# Substitutions in a nanobody designed against a DUF952 protein

The surface covered by the binder was a mixed patch of helices, strands and loops, bearing charged, polar and hydrophobic side chains. It belonged to a DUF952-domain-containing protein from the fungal order Auriculariales, of which the sequence used may represent a single domain. All structures and effects were computed, not measured, and each outcome came from comparing predicted interfaces.

Target sequence: MADTAAQSPRFVYKLLSSAPPEPLQSSKPLVTALDEQDGFMHLSTALQVPKTLARFYSKDEFIWIVKIPFTGAFLEASKWDASSTGELFPHLYGDVAVDQEKDGWSIRKVKRAADEDWFKALDGASWLEF

Starting nanobody: QVQLQESGGGSVQAGGSLTLSCAASGYTRGIAATGWFRQAPGKENEGVAAIGGLRSFTTYADSVKGRFTISRDNAKDTVYLRMNSLKPEDTAIYYCASRRYDRSTGEYLFYWGQGTQVTVSS

Folding the sequences together gives this model.
């Protein structure tokens, strides 16, 4: 059974294949088709980002990463759910109002060379804080 | 494991009504997208109605539009299909189905109920 304290990072991340609108005024524009199907927004911890990109975005040369402080209303609406292997992933249930600047949300476009490993492309990225 | 269980089937005369239920258990949150399908004897499986997970958009087959209504009660992890103005051609085994993406394997996990018989007599 997972330790809740070990599952409380300072940030979680949303990965998108297209640019979200800015400034963000809610979490709604971040919802993907997969999120709609599953009934929650899929999120990643800093440690999960590179392997998520390598596994599911292996043909993308660029991606948008939304860095989200894991606090306040966003945290209150989030849960940690287990995959088939028992790994815990953060999921947002419902929508959250956002003031992008005041709430400290940031968005970065990350580009790699066509044959570059996503782990390598993100190596040393101080922006991906736990 | 997610399990789906249909109920509410039975026999009714043409023009009657029935409500089918699709109850989910396991780690399903009752908000996953869910579809109803039916199969009449000697016919291919046909999509009847669907309700979205996060944004509860609904869709219907033309043959049932205006007569059937799909809805969801997230507190009970249950999806309903209310069938009004039933016709003999609605006679079929009705199945509910859902799927969930597994972040660890990258595959969809598919869930089907056992089916419930609806028989509409003229």
């Amino acid at each position: 059974m997972a330790d809740t304290a070990a599952q409380s990072p300072r940030f979680v991340y949303k990965l998108l294949s297209s640019a979200p609108p800015e400034p963000l005024q809610s979490s709604k524009p971040l919802v993907t088709a997969l999120d709609e199907q599953d009934g929650f927004m899929h999120l990643s911890t800093a440690l999960q980002v590179p392997k998520t990109l390598a596994r599911f975005y292996s043909k993308d040369e660029f991606i948008w990463i939304v860095k989200i402080p894991f606090t306040g209303a966003f945290l209150e609406a989030s849960k940690w759910d287990a995959s088939s292997t028992g790994e815990l992933f953060p999921h947002l249930y419902g929508d959250v109002a956002v003031d992008q600047e005041k709430d400290g949300w940031s968005i970065r476009k990350v580009k790699r060379a066509a044959d570059e490993d996503w782990f390598k492309a993100l190596d040393g990225a101080s922006w991906l804080e736990f | 494991q997610v399990q789906l269980q249909e109920s509410g089937g039975g026999s009714v005369q043409a023009g009657g009504s029935l409500t089918l239920s699709c109850a989910a258990s396991g780690y399903t949150r009752g908000i996953a997208a869910t579809g109803w399908f039916r199969q009449a004897p000697g016919k291919e499986n046909e999509g009847v109605a669907a309700i979205g997970g996060l944004r509860s958009f609904t869709t219907y087959a033309d043959s049932v539009k205006g007569r059937f209504t799909i809805s969801r009660d997230n507190a009970k992890d249950t999806v309903y299909l209310r069938m009004n103005s039933l016709k003999p051609e609605d006679t079929a085994i009705y199945y509910c189905a859902s799927r969930r993406y597994d972040r660890s394997t990258g595959e969809y996990l598919f869930y089907w109920g056992q089916g419930t018989q609806v028989t509409v007599s003229s």

The binder was a 122-residue nanobody (VHH), with binding loops CDR1, CDR2 and CDR3, and was numbered sequentially rather than by an antibody scheme. Every substitution was in the binder. Each candidate was built on the best design so far, the incumbent, and compared with it.

## 1. Ala33Val + Arg55Gly

This candidate enlarged Ala33 in CDR1 and removed the side chain of Arg55 in CDR2. Neither had assignable contacts, because the starting design could not be placed reliably on the target. The pair was expected to reduce affinity. Its placement was also uncertain, so contacts offered no explanation, and the starting design remained the incumbent.

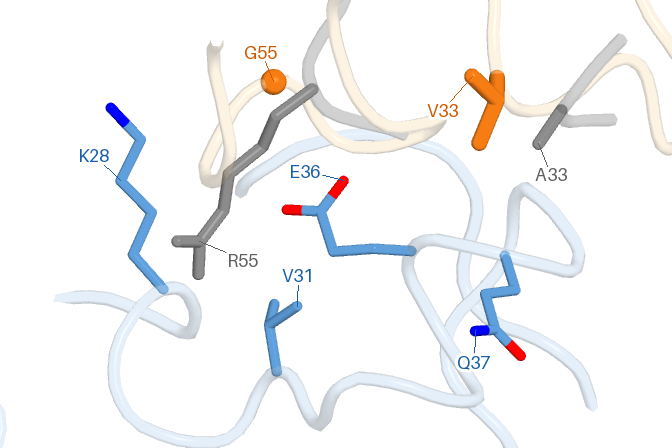
Ala33Val + Arg55Gly are shown with target Lys28, Val31, Glu36 and Gln37, with old side chains gray, new ones orange and target residues blue, as in all close-ups. Here and below, any dashes link polar atoms that lie close in one sampled model; the text follows the consensus of the predictions, so the two can differ.

## 2. Ala33His + Ser104Tyr

Aromatic rings replaced two small side chains, Ala33 in CDR1 and Ser104 in CDR3, neither with known target partners. A reduction in affinity was expected, and both were discarded. No dependable binding mode emerged to show whether either ring lacked room.

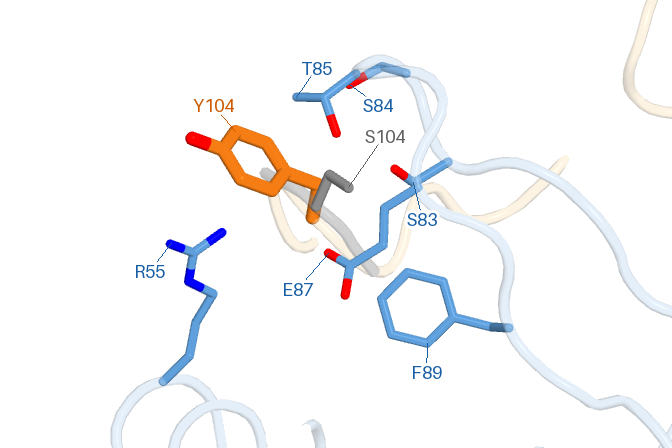
Ser104Tyr is shown with target Arg55, Ser83, Ser84 and Thr85.

## 3. Tyr27Phe + Arg103Asn

Tyr27 in CDR1 lost its hydroxyl, and Arg103 in CDR3 became a shorter, neutral amide. The contacts of both original residues were undefined. Together, the changes were expected to reduce affinity and were not kept. The complex stayed unresolved, leaving the cause open.

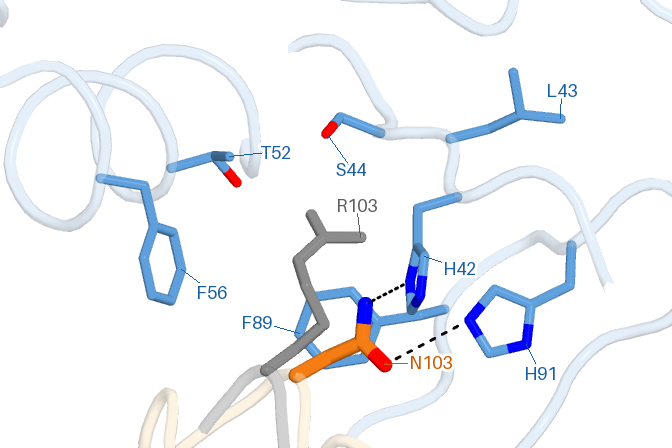
Arg103Asn is shown with target His42, Leu43, Ser44, Thr52 and Phe89.

## 4. Tyr101Asp + Arg103Leu

Two CDR3 residues without established contacts were changed, Tyr101 to an acid and Arg103 to a hydrophobic side chain. Affinity was expected to fall, so the incumbent stood. The loop had become more negative and lost an aromatic ring, but without a trustworthy structure neither feature could be blamed.

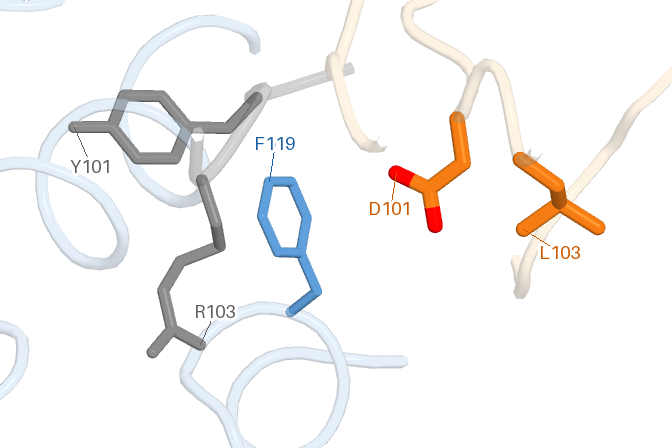
Tyr101Asp + Arg103Leu are shown with target Phe119, with the old binder superposed on the new pose.

## 5. Ser104Ala

This substitution removed only the hydroxyl of Ser104, whose partners were still unknown. It was expected to leave affinity essentially unchanged and was not adopted. Since neither design had a reliable position on the target, the result said little about the hydroxyl's value in a formed interface.

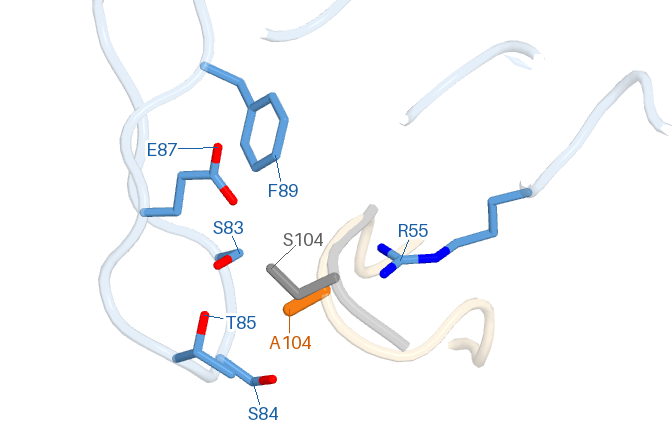
Ser104Ala is shown with target Arg55, Ser83, Ser84 and Thr85.

## 6. Arg55Leu + Phe57Thr

In CDR2, the charged Arg55 became leucine and the aromatic Phe57 became threonine. Neither old residue had defined contacts. This candidate was expected to enhance affinity and became the incumbent.

The binder now occupied a defined site. Its Leu55 lay against target Lys28, Val31 and Glu36, with a hydrogen bond from its backbone to Glu36, while Thr57 only grazed that glutamate. Leucine plausibly suited the valine and the aliphatic stems of the charged residues, although removal of the phenylalanine may also have mattered.

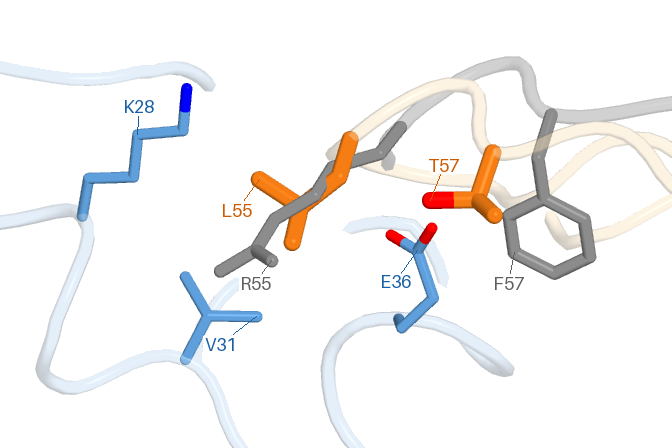
Arg55Leu + Phe57Thr are shown with target Lys28, Val31 and Glu36.

## 7. Gly30Glu + Gly52Leu

Two glycines received side chains. Gly30 in CDR1 had made no persistent target contact, and Gly52 in CDR2 had brushed target Glu36. The combination was expected to reduce affinity sharply and was rejected. The defined binding mode disappeared. Leucine may have crowded CDR2 where it approached the target, but a contribution from the new glutamate could not be excluded.

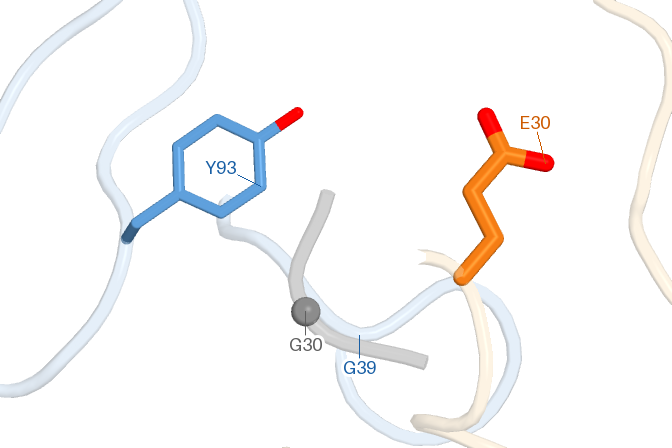
Gly30Glu is shown with target Gly39 and Tyr93, with the variant superposed on the earlier design's pose.

## 8. Ser56His + Arg103Leu

Ser56 in CDR2 had made only glancing contact with target Glu36. Arg103 in CDR3 had packed against target His42 and Phe89 and formed hydrogen bonds with Ser44, Thr52 and the backbone of Leu43. Replacing both was expected to reduce affinity, and the incumbent was retained.

The candidate could not be placed reliably. Leucine has no counterpart to the hydrogen-bonding guanidinium group of arginine, which offered a likely reason, though the effect of the histidine was not separated.

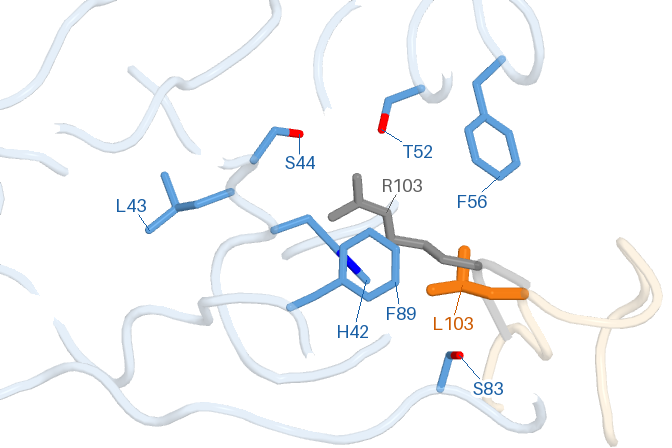
Arg103Leu is shown with target His42, Leu43, Ser44, Thr52 and Phe89.

## 9. Asp102Leu

Leucine replaced Asp102 in CDR3, which had rested against target Ser84 and hydrogen-bonded to both its side chain and its backbone. A large reduction in affinity was expected from this single substitution, which was discarded. No credible binding mode remained. Leucine is similar in shape to aspartate but cannot accept side-chain hydrogen bonds, so the carboxylate probably helped anchor CDR3.

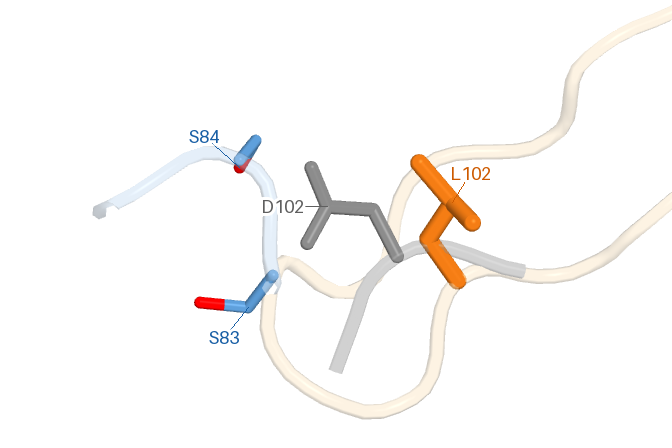
Asp102Leu is shown with target Ser83 and Ser84.

## 10. Gly53Glu + Leu54Tyr

Adjacent CDR2 residues were enlarged. Gly53 had formed a backbone-to-backbone hydrogen bond with target Glu36. Leu54 had packed against target Val31, Asp35, Glu36, Gly39 and Phe40, with its backbone also bonded to Glu36. The pair was expected to reduce affinity greatly and was not carried forward.

The binder's position became uncertain. The new glutamate may have been crowded or repelled near the target's acidic residues, or the rigid tyrosine may not have fitted the space that held leucine.

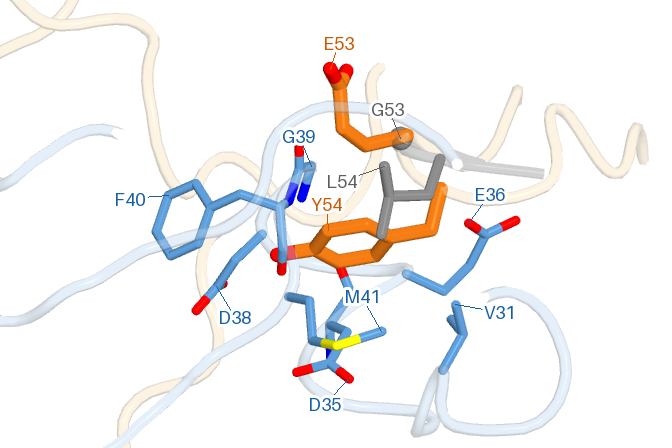
Gly53Glu + Leu54Tyr are shown with target Val31, Asp35, Glu36, Gly39 and Phe40, with the variant superposed on the earlier design's pose.

## 11. Tyr101Phe

The hydroxyl was removed from Tyr101 in CDR3, a residue that had packed against target Leu34 and Phe56 and hydrogen-bonded through its backbone to Asp38. The substitution was expected to enhance affinity, and the candidate took over as incumbent.

Phe101 kept the same contacts. Elsewhere, binder Arg29 gained packing with target Phe40, and binder Leu54 lost contact with target Asp35. The contacts did not fully explain the gain, but a purely nonpolar ring may have better suited its hydrophobic neighbors.

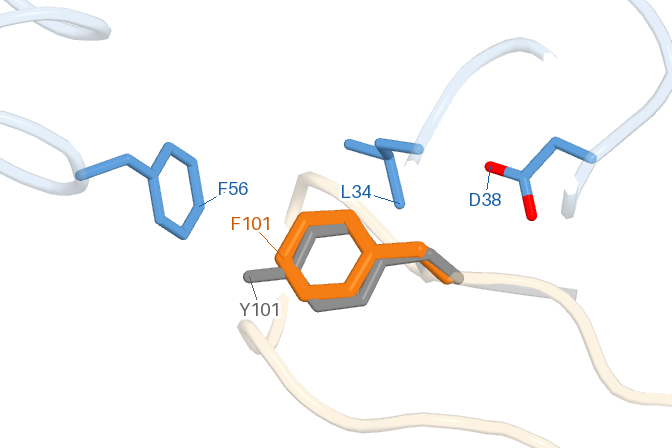
Tyr101Phe is shown with target Leu34, Asp38 and Phe56.

## 12. Leu55Arg + Arg100Gly

Arginine was restored at CDR2 position 55, where leucine had lain against target Lys28, Val31 and Glu36. In CDR3, glycine replaced Arg100, which had packed against target Asp38 and Phe40 and bonded to the Asp38 backbone. Affinity was expected to drop substantially, and the incumbent stayed.

Binder Arg55 formed a salt bridge with target Glu36 in place of the leucine's contacts, while Gly100 scarcely reached Asp38. Binder Arg29 also lost its packing with target Phe40, and binder Thr105 lost its backbone hydrogen bond to target Arg55. The salt bridge apparently did not compensate for these losses, although the two substitutions could not be weighed separately.

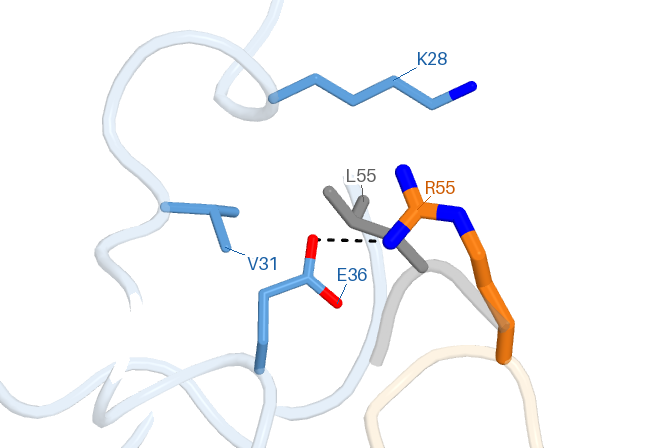
Leu55Arg is shown with target Lys28, Val31 and Glu36.

## 13. Gly52Ser + Arg103Lys

Both substitutions were chemically conservative. Gly52 had lightly touched target Glu36, and Arg103 had engaged target His42, Leu43, Ser44, Thr52 and Phe89. The candidate was expected to reduce affinity markedly and was dropped.

It had no dependable binding mode. Lysine retains the positive charge but lacks arginine's flat array of hydrogen-bond donors, so charge alone may have been insufficient. Alternatively, position 52 may have had no room even for serine, consistent with the earlier candidate carrying leucine there.

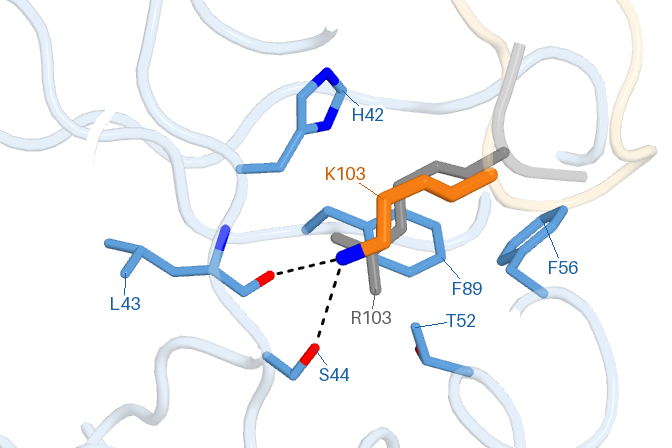
Arg103Lys is shown with target His42, Leu43, Ser44, Thr52 and Phe89.

## 14. Gly30Asp + Leu54Met

Aspartate replaced Gly30 in CDR1, which in the incumbent just reached target Tyr93. Methionine replaced Leu54 in CDR2, which had packed against target Val31, Glu36, Gly39, Phe40 and Gly94. An enhancement of affinity was expected, and both substitutions were carried forward.

Asp30 packed against target Tyr93. Met54 kept the backbone hydrogen bond to Glu36 and lay against target Val31, Asp35, Gly39, Phe40 and Met41. Binder Thr28 gained packing with target Asp81 and Tyr93 and a hydrogen bond to Asp81. In exchange, binder Arg29 lost packing with target Phe40 and Asp81, and binder Arg100 lost its bond to the Asp38 backbone.

Flexible methionine may have fitted where tyrosine could not, and CDR1 appeared to have resettled, but neither substitution could be credited alone. The result also suggested that an acid was tolerable at position 30, shifting suspicion in candidate 7 toward Gly52Leu.

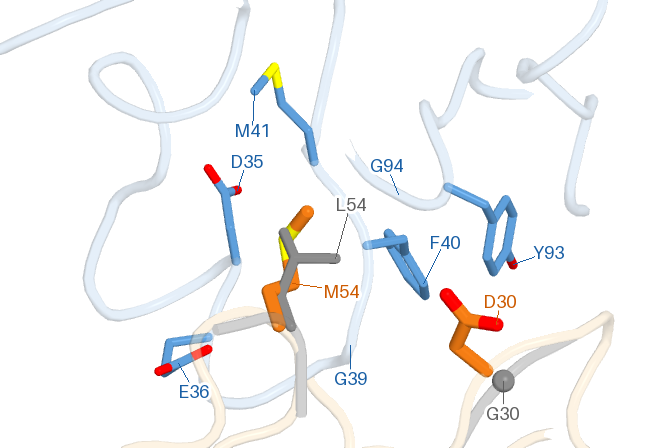
Gly30Asp + Leu54Met are shown with target Asp35, Glu36, Gly39, Phe40, Met41 and Tyr93.

## 15. Gly53Arg + Tyr108Asn

Arginine replaced Gly53 in CDR2, whose backbone had hydrogen-bonded to both the backbone and side chain of target Glu36. Asparagine replaced Tyr108 in CDR3, which had only skimmed target Leu34. These changes were expected to reduce affinity considerably, leaving the incumbent in place.

The binder shifted on the target. Arg53 lost the bonds to Glu36 and merely brushed target Gly39 and Tyr93, while Asn108 made no lasting contact. Binder Thr28 separated from target Asp81 and Tyr93. New contacts included a salt bridge from binder Asp30 to target Lys79, a hydrogen bond from binder Arg99 to the target Gln37 backbone, and packing of binder Phe101 against target Asp38.

Candidates with either charge at position 53 had fared poorly, which pointed to bulk or backbone geometry, although both carried a second substitution.

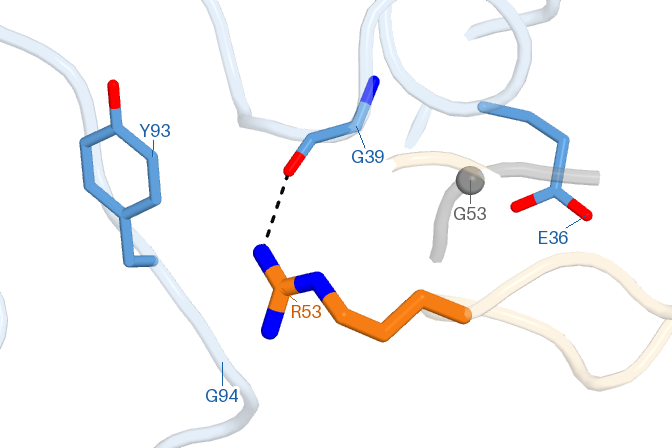
Gly53Arg is shown with target Glu36, Gly39, Tyr93 and Gly94.

## Final design

Candidate 14 was the best overall and carried Gly30Asp + Leu54Met + Arg55Leu + Phe57Thr + Tyr101Phe. It was expected to enhance affinity greatly over the starting design, although its interface was predicted with only moderate confidence.

Final sequence: QVQLQESGGGSVQAGGSLTLSCAASGYTRDIAATGWFRQAPGKENEGVAAIGGMLSTTTYADSVKGRFTISRDNAKDTVYLRMNSLKPEDTAIYYCASRRFDRSTGEYLFYWGQGTQVTVSS

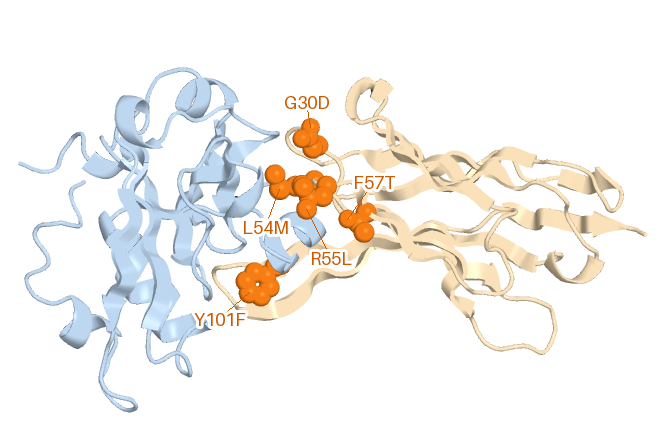
The whole final complex is shown with the target pale blue, the binder pale orange and side chains that differ from the start as orange spheres.

## What the predictions favored

In CDR2, the predictions favored glycine at binder positions 52 and 53, with the backbone of residues 53 to 55 hydrogen-bonded to target Glu36. They favored nonpolar, nonaromatic side chains next to these glycines: Met54 against target Val31, Phe40 and Met41, and Leu55 against target Lys28 and Val31. In CDR1, binder residues 28 to 30 covered target Tyr93, with the small, polar Thr28 bonded to target Asp81, and the backbone of binder Ala33 bonded to that of target Gln37.

In CDR3, the best-isolated preferences were a nonpolar ring at position 101, against target Leu34 and Phe56, and aspartate over leucine at position 102, bonded to target Ser84. Binder Arg103 reached target Leu43, Ser44 and Thr52, and every candidate that replaced it was predicted to bind more weakly. Binder Arg99 added hydrogen bonds to target Gln37, and binder Ser104 to target Arg55, Ser83 and Thr85.

The predictions argued against adding side chains at binder positions 52 and 53, placing tyrosine at 54, trading the packing at 55 and 100 for a salt bridge, or removing the hydrogen-bonding groups at 102 and 103. Apart from position 102, these cautions rested on paired substitutions and applied less certainly to any single residue.